Side-chain replacements in a nanobody against a tRNA-specific adenosine deaminase

The target is a tRNA-specific adenosine deaminase from Cyanophyceae, and the binder is a nanobody of 119 residues. All structures and binding outcomes described here are computed, not measured.

Target sequence: MISQAEYDRHLYWMNKAIALAKIAGKSGEIPVGAVIIDNKNQPIAQSANRKEKNHDPTAHAEILAIRAAAQHHQNWHLNNCTLYVTLEPCPMCAGAILHARLKTVVYGTDDPKTGVLRSVANFPDATFSNHRPEIIGGIASSDCRQLLQTWFMKTRQSCSNIQHKWVT

Starting nanobody: QVQLVESGGGLVQAGGSLRLSCAASGYTSSIFFYGWYRQAPGKERELVAGIFTDSGFTYYADSVKGRFTISRDNAKNTVYLQMNSLKPEDTAVYYCAARSSGLSGKVYWGQGTQVTVSS

Residues are numbered sequentially along each chain, without an antibody numbering scheme. The starting design sits across a target helix bearing Tyr12, Trp13, Asn15 and Lys16, and a neighbouring loop and strand running from Lys40 to Gln46. CDR2 covers the helix with Phe52, Phe57 and Tyr59, while its Asp54 forms a salt bridge with target Lys16. In CDR1, Phe32 and Phe33 rest on target Gln46 and Pro43, respectively. Framework residues Tyr37 and Glu44 engage the target loop, and CDR3 reaches a second helix around target Gln71 and His72.

Each trial alters the best design so far, called the reference, and is judged against it.

Trial 1. What F52W produces is much weaker predicted binding. In the reference, Phe52 of CDR2 lies against target Trp13, Lys16, Pro43 and Gln46, bridging the helix and the loop and strand beside it. The larger indole may be hard to accommodate in these surroundings, but the variant has no reliable pose from which to confirm this. Phe52 stays.

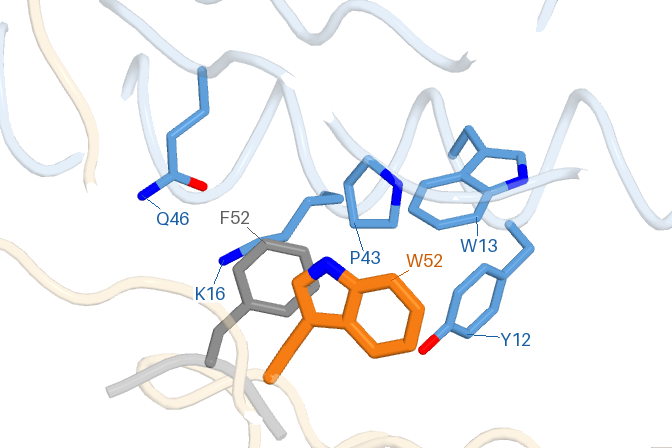
F52W beside target Tyr12, Trp13, Lys16, Pro43 and Gln46, with the old side chain gray, the new one orange and the target's residues blue. Only one of the repeated predictions is pictured each time, with dashes for its possible hydrogen bonds; the text counts only contacts that most of the models share.

Trial 2. For the F33H variant, binding to the target probably deteriorates sharply. Phe33 of CDR1 rests on target Pro43, a favorable pairing of an aromatic face with a proline ring. Histidine is smaller and more polar and may cover the proline less well, although the variant's placement is uncertain. The replacement is dropped.

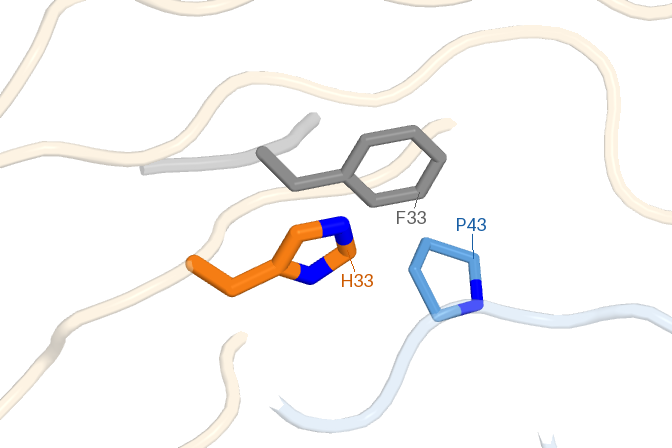
F33H beside target Pro43.

Trial 3. If the binder is given F52Y, it will likely bind the target far worse. Tyrosine adds only a hydroxyl to the ring that lies among target Trp13, Lys16, Pro43 and Gln46. A buried hydroxyl needs both room and a hydrogen-bond partner, and it may lack either here. No dependable pose emerges, and the reference stands.

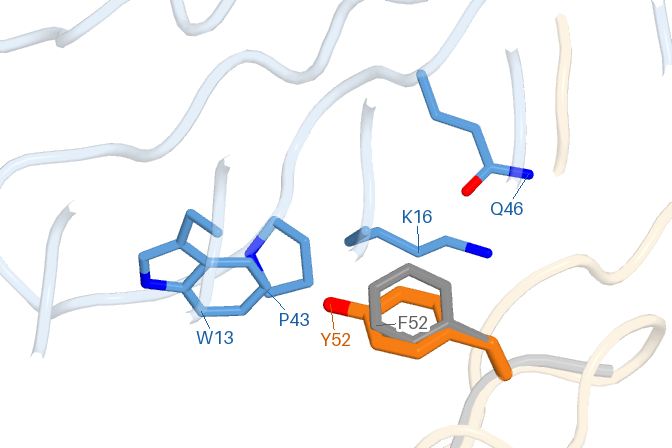
F52Y laid onto the reference pose, with target Trp13, Lys16, Pro43 and Gln46.

Trial 4. Against the reference, the F52W/S55D/F57M variant loses on predicted affinity. All three positions are in CDR2 and lie near target Lys16: Phe52 presses against it, Ser55 grazes it, and Phe57 covers it along with target Tyr12 and Asn15. The variant cannot be placed with confidence, and the loss cannot be assigned to any one replacement. The set is rejected.

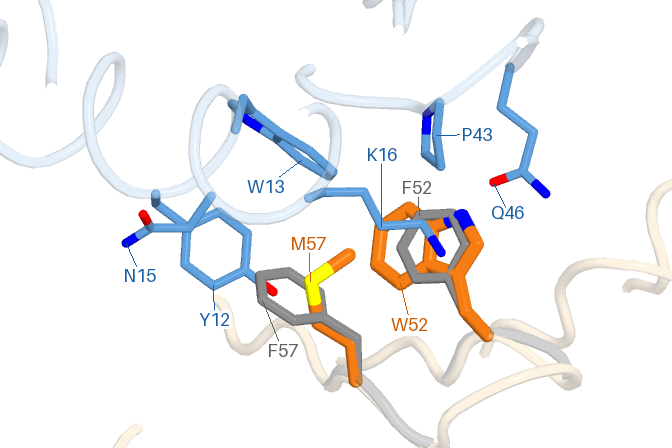
F52W and F57M laid onto the reference pose, with target Tyr12, Trp13, Asn15, Lys16, Pro43 and Gln46.

Trial 5. Y59S yields weaker binding in the prediction. Tyr59 of CDR2 lies against target Tyr12 and Trp13 and makes a backbone hydrogen bond to Tyr12. Serine could in principle keep that bond, so the missing ring is the likelier cause, though the new contacts are unresolved. Tyr59 is retained.

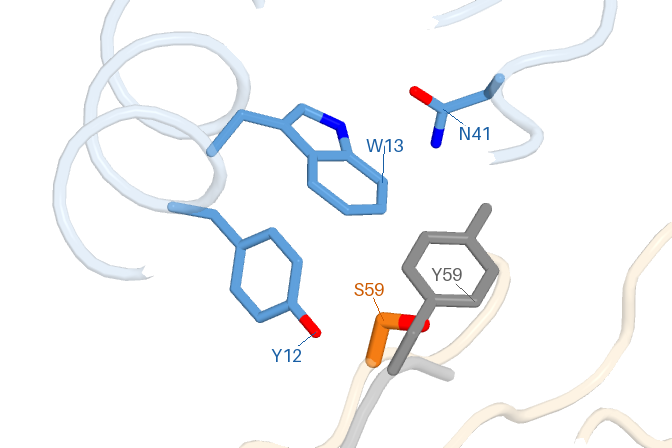
Y59S beside target Tyr12, Trp13 and Asn41.

Trial 6. With F32W, binding to the target probably improves. Phe32 of CDR1 contacts only target Gln46, whereas Trp32 extends along Pro43, Ile44, Ala45 and Gln46. The broader ring appears to suit this stretch of strand, enough to outweigh two losses in CDR3: the contact of Leu103 with target Gln71 and the backbone hydrogen bond of Gly105 to target His72. This variant becomes the reference.

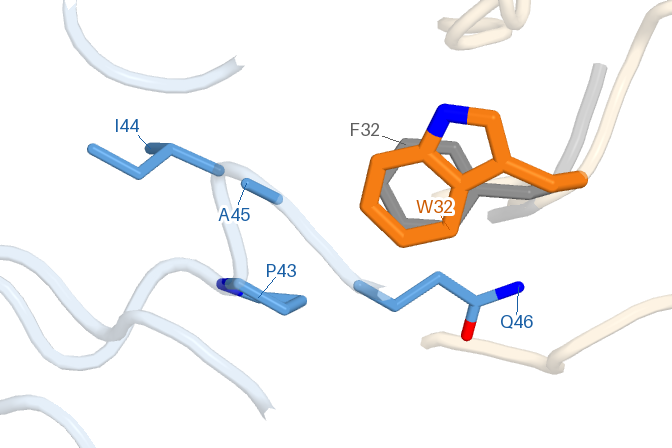
F32W beside target Pro43, Ile44, Ala45 and Gln46.

Trial 7. Given F52L/S55Q/Y59L, the binder will likely hold the target much less well. In the current reference, Ser55 hydrogen-bonds to target Lys16, Tyr59 touches target Asn41 as well as Tyr12 and Trp13, and Phe52 keeps its central position. Leucines preserve hydrophobic character but lack flat aromatic faces, and glutamine may be too long to reproduce the serine's bond. With three changes and no trustworthy pose, these remain possibilities. None is kept.

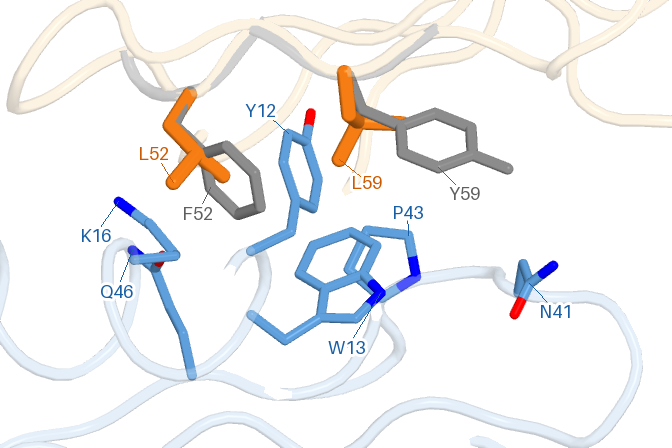
F52L and Y59L laid onto the reference pose, with target Tyr12, Trp13, Lys16, Asn41, Pro43 and Gln46.

Trial 8. The F52I/D54N/Y59N variant falls far behind the reference on predicted affinity. Asp54 pairs with target Lys16, hydrogen-bonds to Gln46 and touches Ile23, and asparagine lacks the charge for that salt bridge. The same two rings as in trial 7 are also removed. Any of these changes could contribute, and the model settles on no clear arrangement. The reference is unchanged.

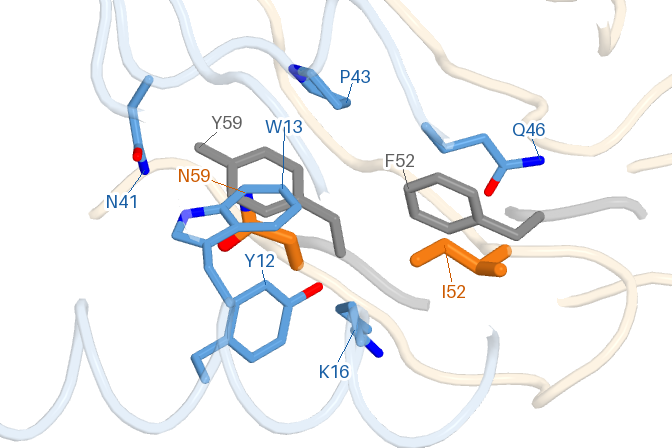
Y59N and F52I beside target Tyr12, Trp13, Lys16, Asn41, Pro43 and Gln46.

Trial 9. What F57M produces is tighter predicted binding. Met57 covers the same target residues as Phe57, namely Tyr12, Asn15 and Lys16, and its flexible chain may follow the helix surface more closely. The contacts alone do not explain the gain, since binder Phe52 and Asp54 lose their hold on target Gln46, and Ser55 loses its hydrogen bond to target Lys16. Met57 joins Trp32 in the reference.

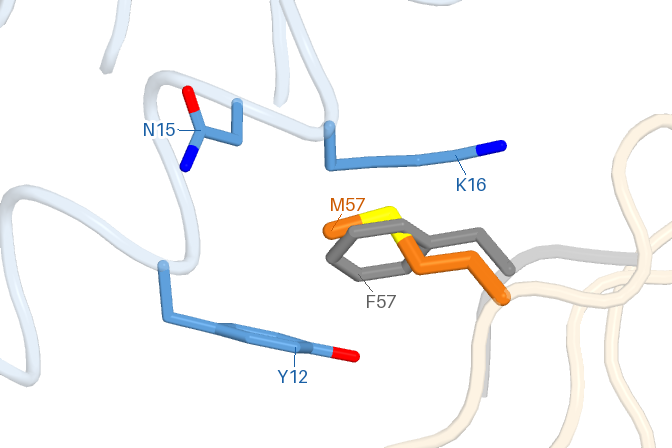
F57M beside target Tyr12, Asn15 and Lys16.

Trial 10. For F52W on this updated reference, binding probably deteriorates greatly. Phe52 here lies against target Trp13, Lys16 and Pro43, and the tryptophan variant again has no reliable pose. Trp32 and Met57 are evidently not enough to make the larger ring favorable, so it is not adopted.

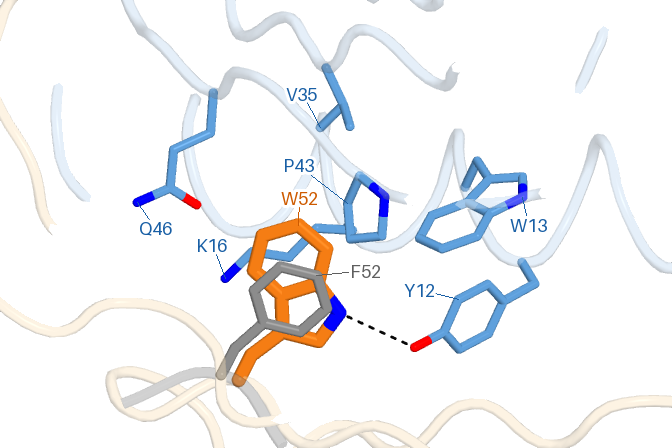
F52W beside target Tyr12, Trp13, Lys16, Val35, Pro43 and Gln46.

Trial 11. If the binder is given F52W/S55D/S101D, it will likely bind the target better. Trp52 keeps the contacts of Phe52, reaches target Gln46 and hydrogen-bonds to target Tyr12, while binder Tyr59 loses its backbone bond to that residue. Asp55 turns a glancing contact with target Lys16 into a second salt bridge. In CDR3, Ser101 has no lasting contact, and Asp101 only brushes target Gln46.

Comparison with trial 10 shows that one or both aspartates are needed for Trp52 to be part of a gain. The new salt bridge is a tempting explanation, but the unfavorable variant of trial 4 also has Trp52, Asp55 and Met57, lacking only Trp32 and Asp101. The benefit therefore belongs to the combination, and all three replacements enter the reference.

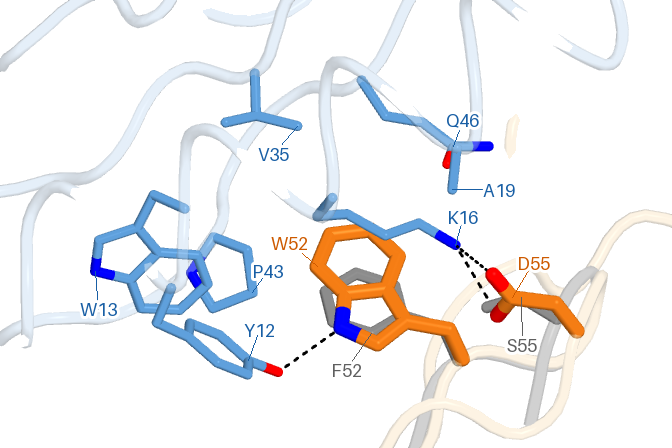
F52W and S55D beside target Tyr12, Trp13, Lys16, Ala19, Val35, Pro43 and Gln46.

Trial 12. Against the reference, the W32F variant loses heavily on predicted affinity. Phenylalanine still touches target Pro43 and Gln46 but gives up Ile44 and Ala45. Elsewhere, binder Leu47 leaves target Gln42, Asp54 leaves target Ile23, and Arg99 shifts its packing from target Pro43 to Gln42. Together with trial 6, this reversal suggests that the indole's coverage of the strand helps seat the whole binder. Trp32 stays.

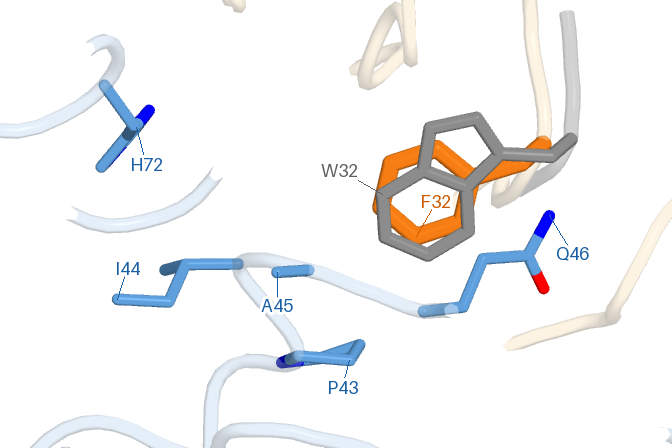
W32F beside target Pro43, Ile44, Ala45, Gln46 and His72.

Trial 13. S100G leaves predicted binding essentially unaltered. Neither serine nor glycine at this CDR3 position makes a persistent contact with the target, and any added loop flexibility seems to matter little. The reference keeps Ser100.

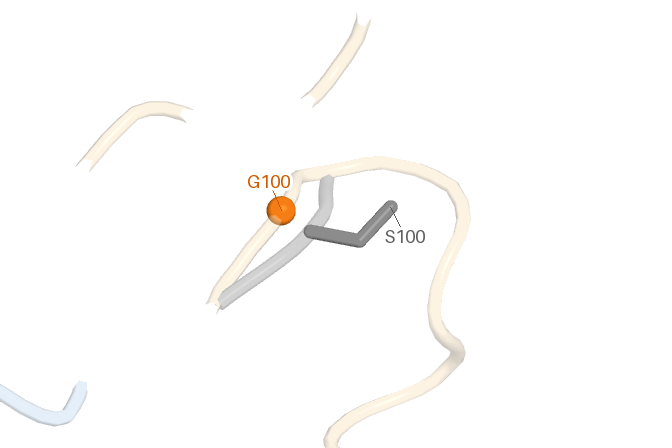
S100G, with no target residue close enough to be drawn.

Trial 14. For the G105Q variant, binding probably suffers a large decline. Gly105 of CDR3 only skims target Gln71 and His72, whereas glutamine hydrogen-bonds to the backbone of target Gln46 and lies against Ala68. These added contacts do not account for the loss. Glycine may permit a loop shape or a close approach that a long side chain disturbs, and it is retained.

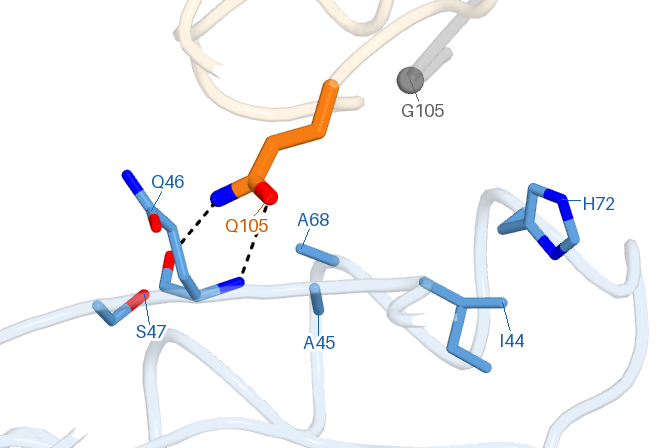
G105Q beside target Ile44, Ala45, Gln46, Ser47, Ala68 and His72.

Trial 15. Given W52Y, the binder will likely bind far more weakly. Trp52 hydrogen-bonds to target Tyr12 and fills the space among Trp13, Lys16, Pro43 and Gln46. Tyrosine is also aromatic and can donate a hydrogen bond, but its shape and donor position differ, which may explain why it cannot substitute. As in trial 3, the pose is uncertain, and tyrosine is discarded.

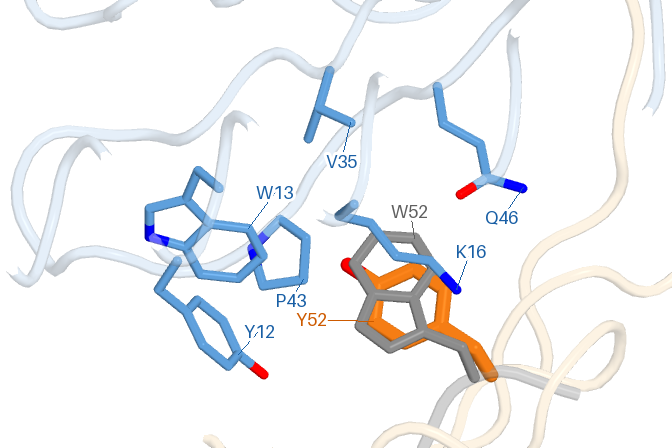
W52Y beside target Tyr12, Trp13, Lys16, Val35, Pro43 and Gln46.

Trial 16. The S30N variant roughly ties with the reference on predicted affinity. This CDR1 position has no steady contact with the target before or after the change, so exchanging one small polar side chain for another has little effect. Ser30 remains.

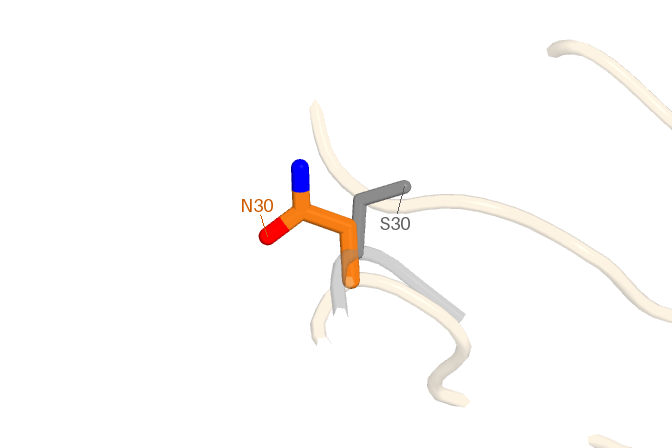
S30N, with no target residue close enough to be drawn.

Trial 17. What Y59K produces is much weaker predicted binding. Tyr59 now makes no backbone hydrogen bond to target Tyr12 but still lies against Tyr12 and Trp13. Lysine replaces the ring with a flexible, charged chain, and no secure pose results. The outcome agrees with trial 5 in suggesting that the ring itself matters, and the replacement is rejected.

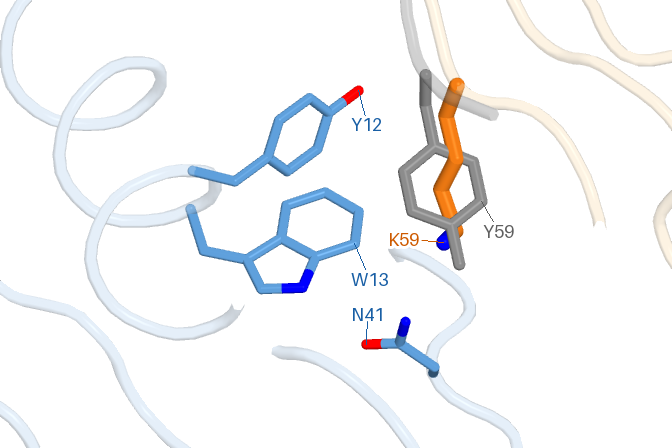
Y59K beside target Tyr12, Trp13 and Asn41.

The best design overall is that of trial 11, which carries F32W/F52W/S55D/F57M/S101D. It is predicted to bind far better than the starting design, and its modelled interface is moderately confident.

Final nanobody: QVQLVESGGGLVQAGGSLRLSCAASGYTSSIWFYGWYRQAPGKERELVAGIWTDDGMTYYADSVKGRFTISRDNAKNTVYLQMNSLKPEDTAVYYCAARSDGLSGKVYWGQGTQVTVSS

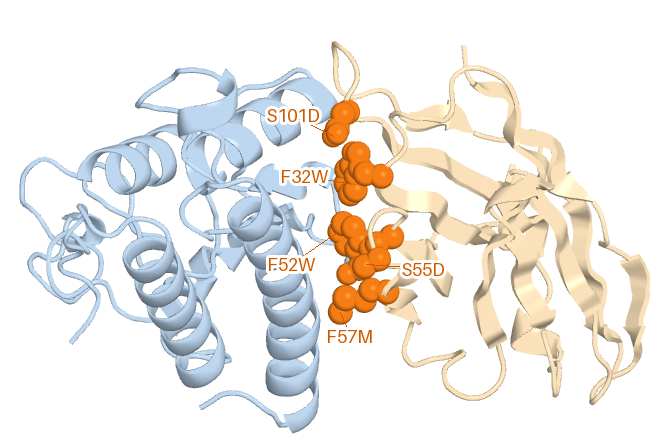
The whole final complex, with the target pale blue, the binder pale orange and the side chains that differ from the start as orange spheres.

For this target, the predictions favor broad aromatic coverage of the stretch from Pro43 to Gln46, supplied by tryptophan at binder position 32 and phenylalanine at 33. On the target helix, they favor tyrosine at binder position 59 against Tyr12 and Trp13, methionine at 57 over Tyr12, Asn15 and Lys16, and aspartates at 54 and 55 beside Lys16, although neither aspartate is tested alone. Position 52 is favored as phenylalanine, or as tryptophan in the full combination with Trp32, Asp55, Met57 and Asp101. Binder Tyr37, Glu44, Leu47 and Arg99 complete the modelled interface along target Lys40 to Ile44, but are never varied.

The predictions argue against tyrosine or a lone change to tryptophan at 52, a return to phenylalanine at 32, histidine at 33, removal of the ring at 59, and glutamine in place of Gly105. The small changes tried at 30 and 100, away from the target, make little computed difference.